# A nanobody on the strands and loops of a cupin

The surface this nanobody covers belongs to a cupin from an unclassified Chloroflexota. It combines exposed strand edges, a tryptophan with acidic residues nearby, and a loop carrying two histidines. Nothing is measured in a lab: the structures are computed, and so is every outcome.

Target: MSRPELEARLRSEGLDAGAWSNGPGDRYAAHLHGYDKVLVCTAGSIRFGLPEHGGSAVLAVGDRLDLPAGTTHDAVVGPAGVTCLEADLPAGRLAELCRRVAGEW

Starting nanobody, numbered sequentially along the chain: QVQLVESGGGLVQPGGSLRLSCAASGSISNAKEVGWYRQAPGEQRESVASMYKDGYIAYADSVKGRFTISRDNAKNTVALQMNSLKPEDTAVYYCHARFREGRRYINYWGQGTQVTVSS

This is the structural model for those sequences.
């Protein structure tokens, strides 16, 4: 599934997505936001740590993470780097924290 | 375009303090994130302290309670107060800002400032 197709699918849900990329092995400290986020991996991979939920979510190409406001998360970028689409939403628009596998959403 | 210039690095003994400052050539008031990363030789770059546009402030676990990020909107600067420094804090420290521009998030990085903590 190509990046333009993923962008179009997010747009069809009314999501205003922007793209970002990071290099291999980059790490992000645990944080949270007062808004909802939808993340879609379009290249490489990234692992989001979810310490309050006892696990993590690995996103490969086409995978999606719905990340409600107030969800603590950290991240480690995969060995080939990552490119993601990110759409920010007002809090309360996402029903739950959910990873969605490519092809299932 | 935004240019970021760090200052305030140097050599300090364990337990000492340093204050890093980052001057931006353009406004950082609309940045999605501003903050500090560090990288020691042979290691991956890691986030140290970040301020997000919604007001949340994040710190790496290894620096919580010792480092404080702040920003001065009038001077268009971001600062990192580093207290109780340890040899493990030795690294090049980079100022970072992230913006949303249309369909892209754009990262700007400073050139880095060396912090060395040595007994």
């Amino acid at each position: 599934m190509s990046r333009p197709e993923l962008e179009a699918r997010l747009r069809s849900e009314g999501l205003d997505a922007g793209a970002w990329s990071n290099g291999p092995g980059d790490r992000y400290a645990a944080h949270l936001h007062g808004y909802d986020k939808v993340l879609v991996c379009t290249a490489g991979s990234i692992r989001f740590g979810l310490p309050e939920h006892g696990g993590s979510a690995v996103l490969a190409v086409g995978d999606r993470l719905d990340l409600p406001a107030g969800t603590t998360h950290d991240a480690v970028v995969g060995p080939a780097g990552v490119t993601c689409l990110e759409a920010d939403l007002p809090a309360g628009r996402l029903a739950e924290l959910c990873r969605r596998v490519a092809g299932e959403w | 375009q935004v240019q970021l210039v760090e200052s305030g690095g140097g050599l300090v003994q364990p337990g000492g303090s340093l204050r890093l400052s980052c001057a931006a050539s353009g406004s950082i008031s609309n940045a999605k994130e501003v903050g500090w990363y560090r990288q020691a030789p042979g290691e991956q770059r890691e986030s140290v302290a970040s301020m997000y546009k919604d007001g949340y402030i994040a710190y790496a676990d290894s620096v919580k309670g010792r480092f404080t990020i702040s920003r001065d909107n009038a001077k268009n600067t971001v600062a990192l107060q580093m207290n109780s420094l340890k040899p493990e804090d030795t690294a090049v420290y980079y100022c970072h800002a992230r913006f949303r521009e249309g369909r892209r998030y754009i990262n700007y990085w400073g050139q880095g400032t060396q912090v060395t903590v040595s007994s």

At the start, the binder's framework pairs with the backbone of target Arg27, and its CDR1 residue Lys32 forms a salt bridge with target Asp88. CDR2 lies against the target's His31 to Gly34 loop, while CDR3 covers target Asp16 to Trp20. Each step mutates the incumbent, the best design so far.

## The CDR2 and CDR3 patches

Step 1. How do K53D and Y56N affect the thermodynamic favourability of binding?

Prediction: It rises sharply, and this variant becomes the incumbent. Binder Lys53 has no lasting contact, whereas Asp53 grazes target Tyr35. The smaller Asn56 keeps the tyrosine's contact with target Leu32 but gives up His31. These modest changes do not explain so large a gain.

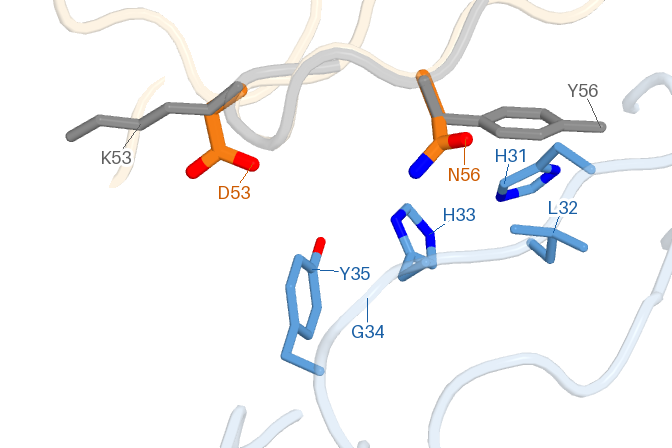
Y56N and K53D beside target His31 to Tyr35, with old side chains gray, new ones orange and target residues blue. Dashes in these pictures mark polar contacts in a single prediction; the description keeps to bonds found in a majority of the models.

Step 2. If a variant with Y52D, D54Q and Y105N were built, would it beat the incumbent?

Prediction: Probably not; it falls far short. In the incumbent, Tyr52 rests on target His31 and His33, Asp54 hydrogen bonds to target Gly34, and Tyr105 covers target Gly18 to Trp20 and Glu86. The variant cannot be placed reliably, so the cost of losing two rings is only a plausible explanation.

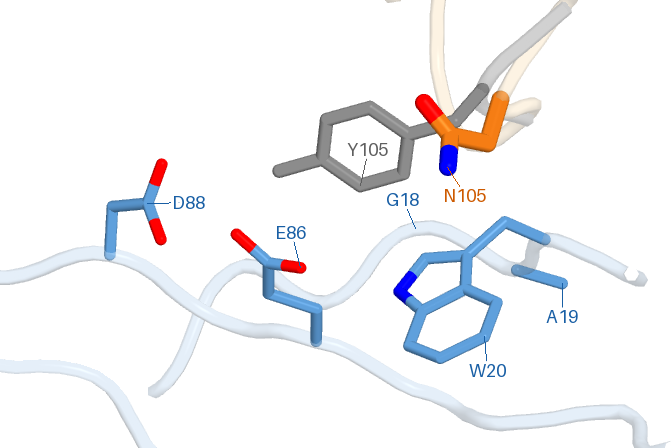
Y105N, overlaid on the incumbent's pose, near target Gly18 to Trp20 and Glu86.

Step 3. What happens to binding with Y105R alone?

Prediction: It gets much weaker. The arginine keeps the backbone bond to target Ala19 and adds salt bridges to Glu86 and Asp88. Among other shifts, however, binder Arg98 loses its contacts with target Trp20 and Glu86. The new charge may compete with Arg98 while replacing the flat ring poorly.

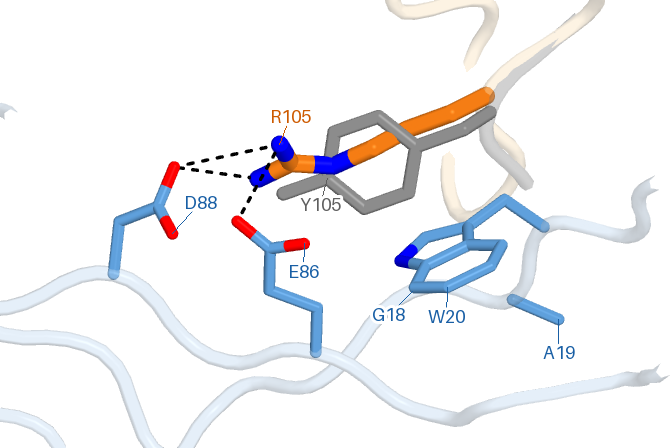
Y105R among target Trp20, Glu86 and Asp88.

Step 4. What is the impact of D54F and N56F on binding strength?

Prediction: It decreases greatly. The incumbent's Asp54 bonds to the backbone of target Gly34, and its Asn56 leans on target Leu32. Phenylalanine side chains add bulk and cannot make such a bond, but with no dependable pose the cause stays uncertain.

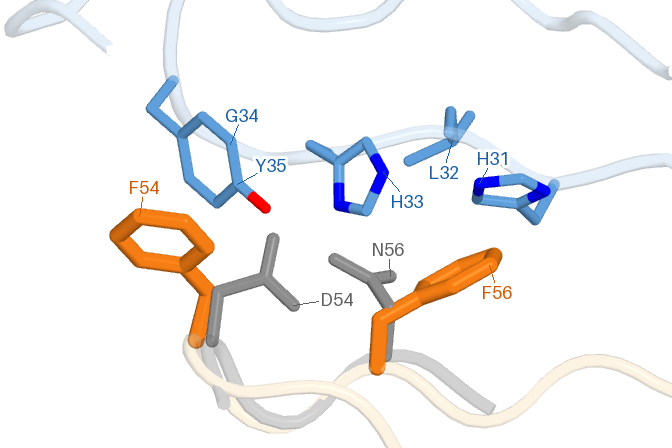
D54F and N56F, overlaid on the incumbent's pose, along target His31 to Tyr35.

Step 5. How does R100I affect the favourability of binding?

Prediction: It drops steeply. Binder Arg100 forms a salt bridge with target Asp16 and hydrogen bonds to the backbone of Asp16 and Ala17. Isoleucine, short and nonpolar, finds no lasting partner, which suggests that this loop suits a long, positive hydrogen bond donor.

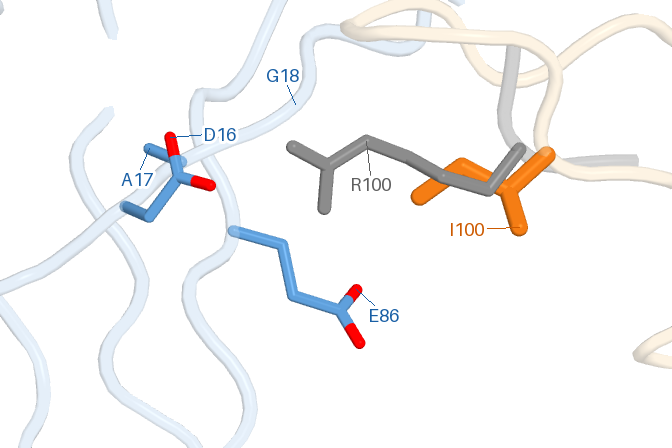
R100I beside target Asp16, Ala17 and Gly18.

## The histidine loop and the rim

Step 6. Would a Y52F variant bind better than the incumbent?

Prediction: Most likely, yes, and Y52F is carried forward. Phenylalanine sits against target His31 and His33 just as tyrosine does. The ring seems to be the useful part, and removing the hydroxyl may spare the cost of partly burying a polar group.

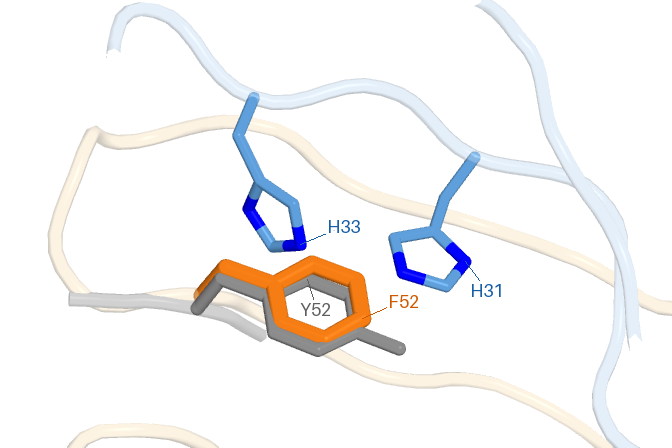
Y52F against target His31 and His33.

Step 7. What happens if we go with V34I, A58S and N107D?

Prediction: Binding improves, and all three join the incumbent. Binder Ser58 keeps alanine's contact with target His31 and adds a hydrogen bond to the backbone of Ala30. Binder residue 34 has no steady contact in either form, and Asp107 brushes target Ser21, where asparagine also reaches Asn22. Binder Arg98 trades its salt bridge with target Glu86 for a bond to Asn22. The serine's bond is an appealing explanation, but its share is not isolated.

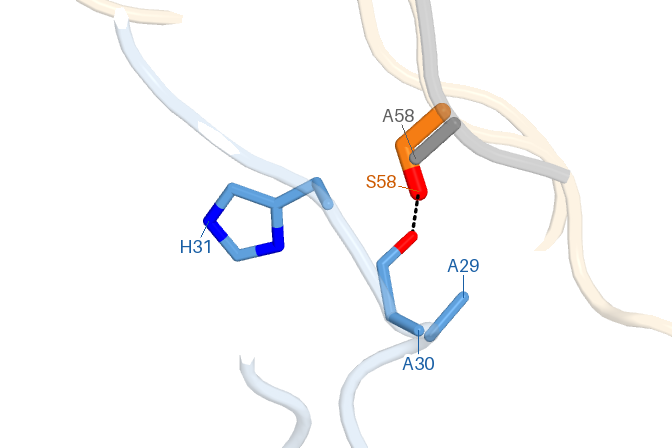
A58S beside target Ala29, Ala30 and His31.

Step 8. What do D53K and D107N do to binding strength?

Prediction: It decreases greatly. Both restore starting residues: binder Lys53 loses the light touch on target Tyr35, while Asn107 actually gains a bond to the backbone of target Ser21. The contacts explain little. The pair makes the binder more positive, so longer-range electrostatics may contribute.

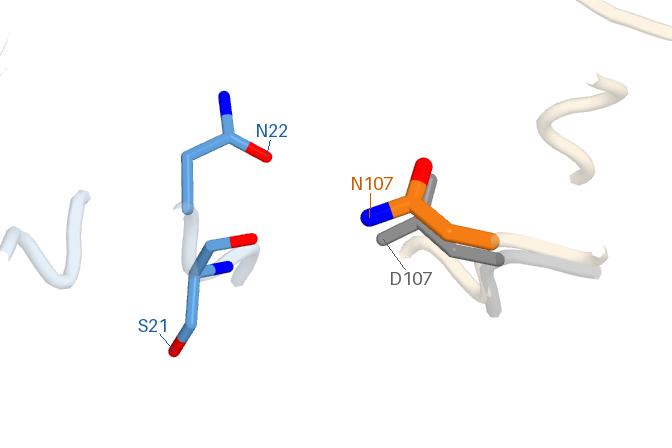
D107N near target Ser21 and Asn22.

## The acidic loop and the adjoining strand

Step 9. How is the favourability of binding affected by R100Y?

Prediction: It goes down. Tyrosine only skims target Asp16 to Gly18, without arginine's salt bridge or hydrogen bonds, and binder Arg103 loses its backbone pairing with target Ala19. As with isoleucine, a neutral side chain appears to be a poor match here.

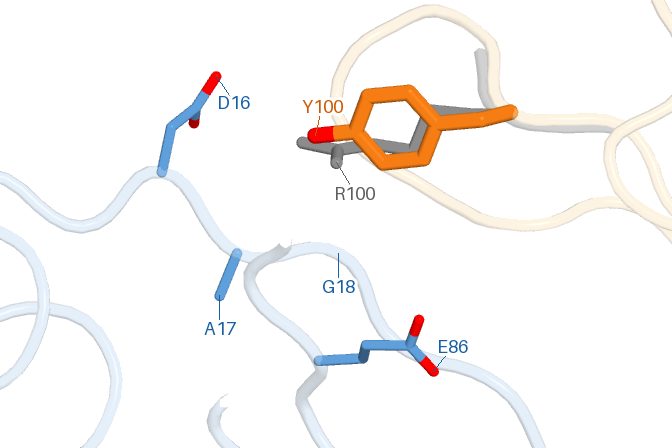
R100Y beside target Asp16 to Gly18.

Step 10. Would a variant with F52I, Y59V and R100K beat the incumbent?

Prediction: Probably not; it falls short. Binder Ile52 still meets both target histidines, and Val59, like tyrosine, hardly reaches target Ala29. Lys100 keeps a bond to the backbone of target Asp16 but loses the salt bridge and the Ala17 bond. Charge alone may not replace arginine's branched set of donors, though the other mutations could share the blame.

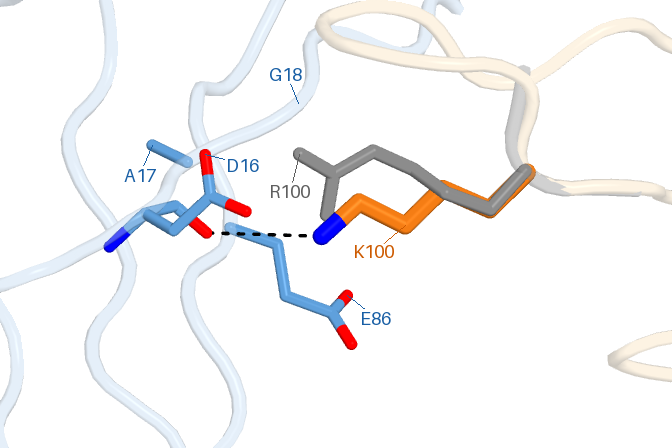
R100K near target Asp16 and Ala17.

Step 11. What happens to binding with R100Y and Y105Q together?

Prediction: It gets much weaker. The binder gives up both the arginine that holds target Asp16 and the ring that lies on target Trp20, and no trustworthy pose emerges. The loss exceeds that of R100Y alone, suggesting that Y105Q adds damage of its own.

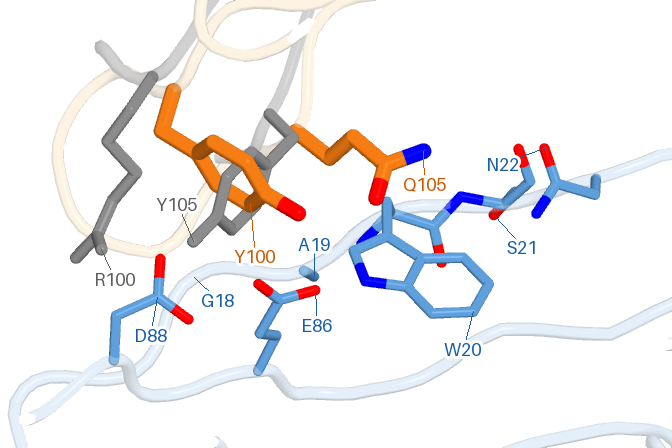
Y105Q and R100Y, overlaid on the incumbent's pose, near target Gly18 to Asn22 and Glu86.

## Across the histidine loop and the tryptophan patch

Step 12. What is the impact of F52S, S58L and Y105F on binding strength?

Prediction: It falls sharply. Binder Ser52 loses both target histidines, and Leu58 presses on target Ala29 and His31 without serine's bond to Ala30. Binder Phe105 retains tyrosine's contacts, so suspicion falls on the CDR2 mutations, although Y105F is not cleared.

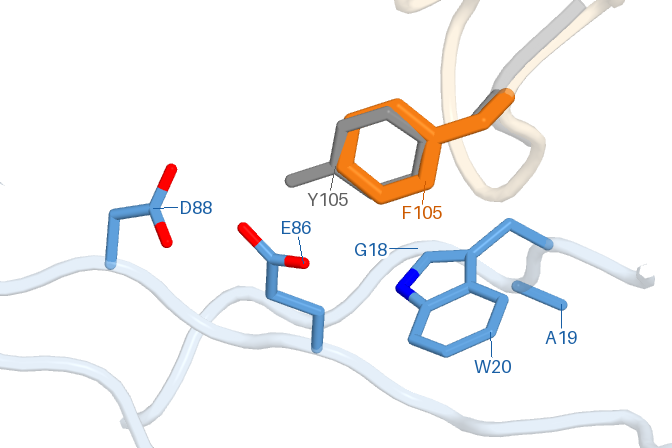
Y105F over target Gly18 to Trp20 and Glu86.

Step 13. How do D54Y, R104Q and Y105F affect the favourability of binding?

Prediction: It goes far down. Binder Tyr54 lies against target Gly34 and Tyr35 but lacks aspartate's bond to the Gly34 backbone. Binder Gln104 is as peripheral as the arginine it replaces, and Phe105 again preserves the ring's contacts. The missing bond may matter, even though binder Asn56 gains one to target Leu32.

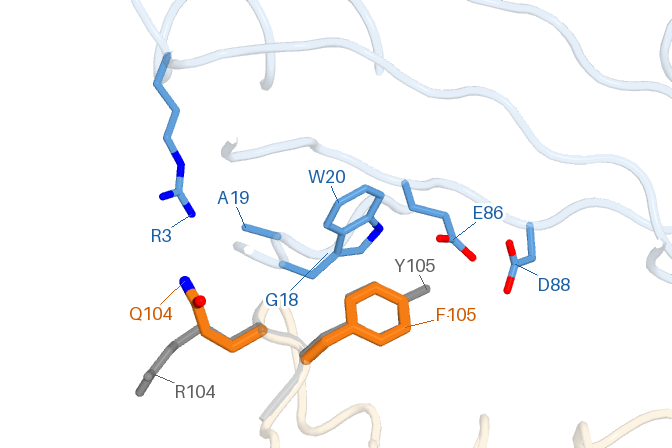
Y105F and R104Q with target Arg3, Gly18 to Trp20 and Glu86.

Step 14. Would a variant carrying F52H, D54Y and N56Y outdo the incumbent?

Prediction: Probably not; it trails by a wide margin. The pose shifts: binder His52 leaves the target histidines for Tyr35 and Asp88, Tyr54 moves to target Asp88 through Pro90, and Tyr56 reaches target Gly34, Tyr35 and Ala91. Binder Lys32 and Arg45 lose their salt bridges to target Asp88 and Asp26, respectively. The new contacts apparently do not repay those abandoned.

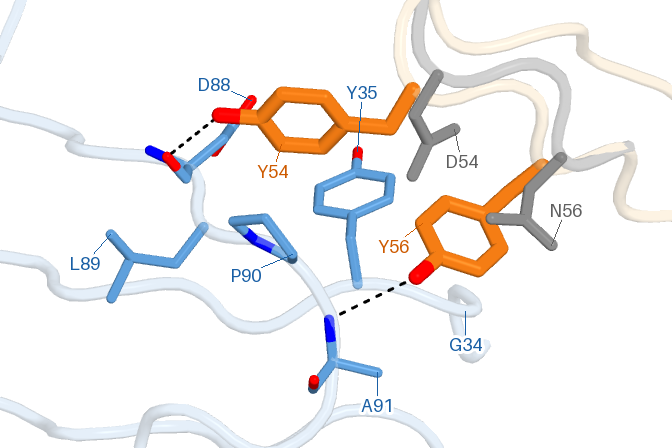
D54Y and N56Y near target Gly34, Tyr35 and Asp88 to Ala91, with the old binder overlaid on the new pose.

Step 15. What happens if we choose D54F and Y105V?

Prediction: Binding weakens greatly. Binder Phe54 touches target His33 to Tyr35 but forfeits the Gly34 bond, and Val105 loses the backbone pairing with target Ala19 and the contact with Glu86. Binder Arg100 also loses its salt bridge to target Asp16. Both patches are disturbed, so either mutation could be responsible.

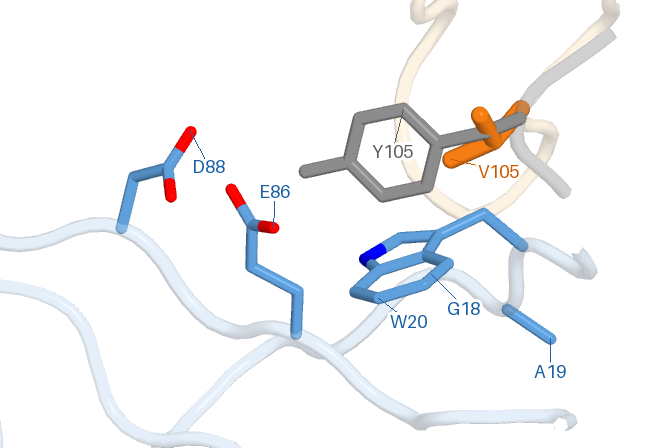
Y105V beside target Gly18 to Trp20 and Glu86.

Step 16. What does Y105T alone do to binding strength?

Prediction: It decreases greatly. Threonine keeps the backbone pairing with target Ala19, adds another bond there and still touches Trp20, but it no longer packs against Gly18, Ala19 or Glu86. An extra hydrogen bond seems unable to replace the broad face of a ring.

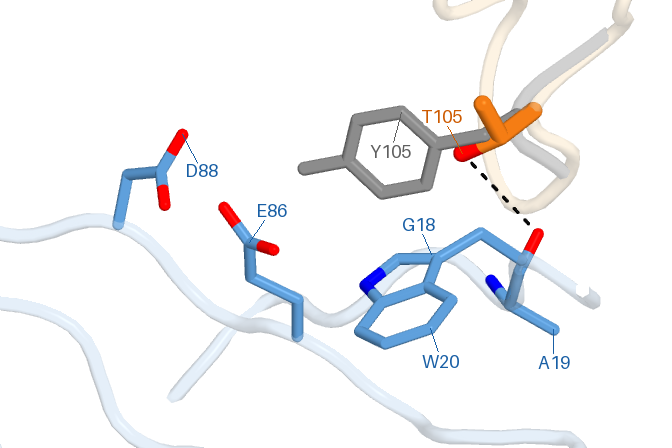
Y105T near target Ala19, Trp20 and Glu86.

## The whole interface

The best design is the incumbent from step 7, predicted to bind far better than the start and with a confidently modelled interface. It carries V34I, Y52F, K53D, Y56N, A58S and N107D.

Final nanobody: QVQLVESGGGLVQPGGSLRLSCAASGSISNAKEIGWYRQAPGEQRESVASMFDDGNISYADSVKGRFTISRDNAKNTVALQMNSLKPEDTAVYYCHARFREGRRYIDYWGQGTQVTVSS

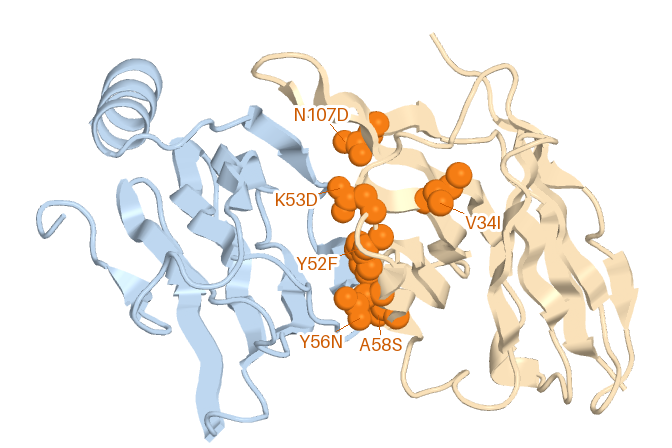
The final complex, with the target pale blue, the binder pale orange and side chains that differ from the start as orange spheres.

In CDR3, the predictions favor Tyr105 spread over the target's Trp20 strand and Arg100 holding target Asp16 and Ala17. Single mutations support both choices: arginine or threonine at 105 loses ground, as does isoleucine or tyrosine at 100.

In CDR2, they favor phenylalanine at 52 against the target histidines, with small polar residues nearby: Asp54, Asn56 and Ser58. Aspartates at the binder's rim positions 53 and 107 are favored as a pair. Apart from Phe52, these preferences rest on combined mutations and are less certain. Binder Lys32, Arg45, Ser47, Arg98 and Arg103 supply further salt bridges and hydrogen bonds, though no step tests them.

The predictions argue against bulky aromatics at binder position 54, against stripping the ring from 52 or 105, and against adding positive charge merely because the target has acids nearby.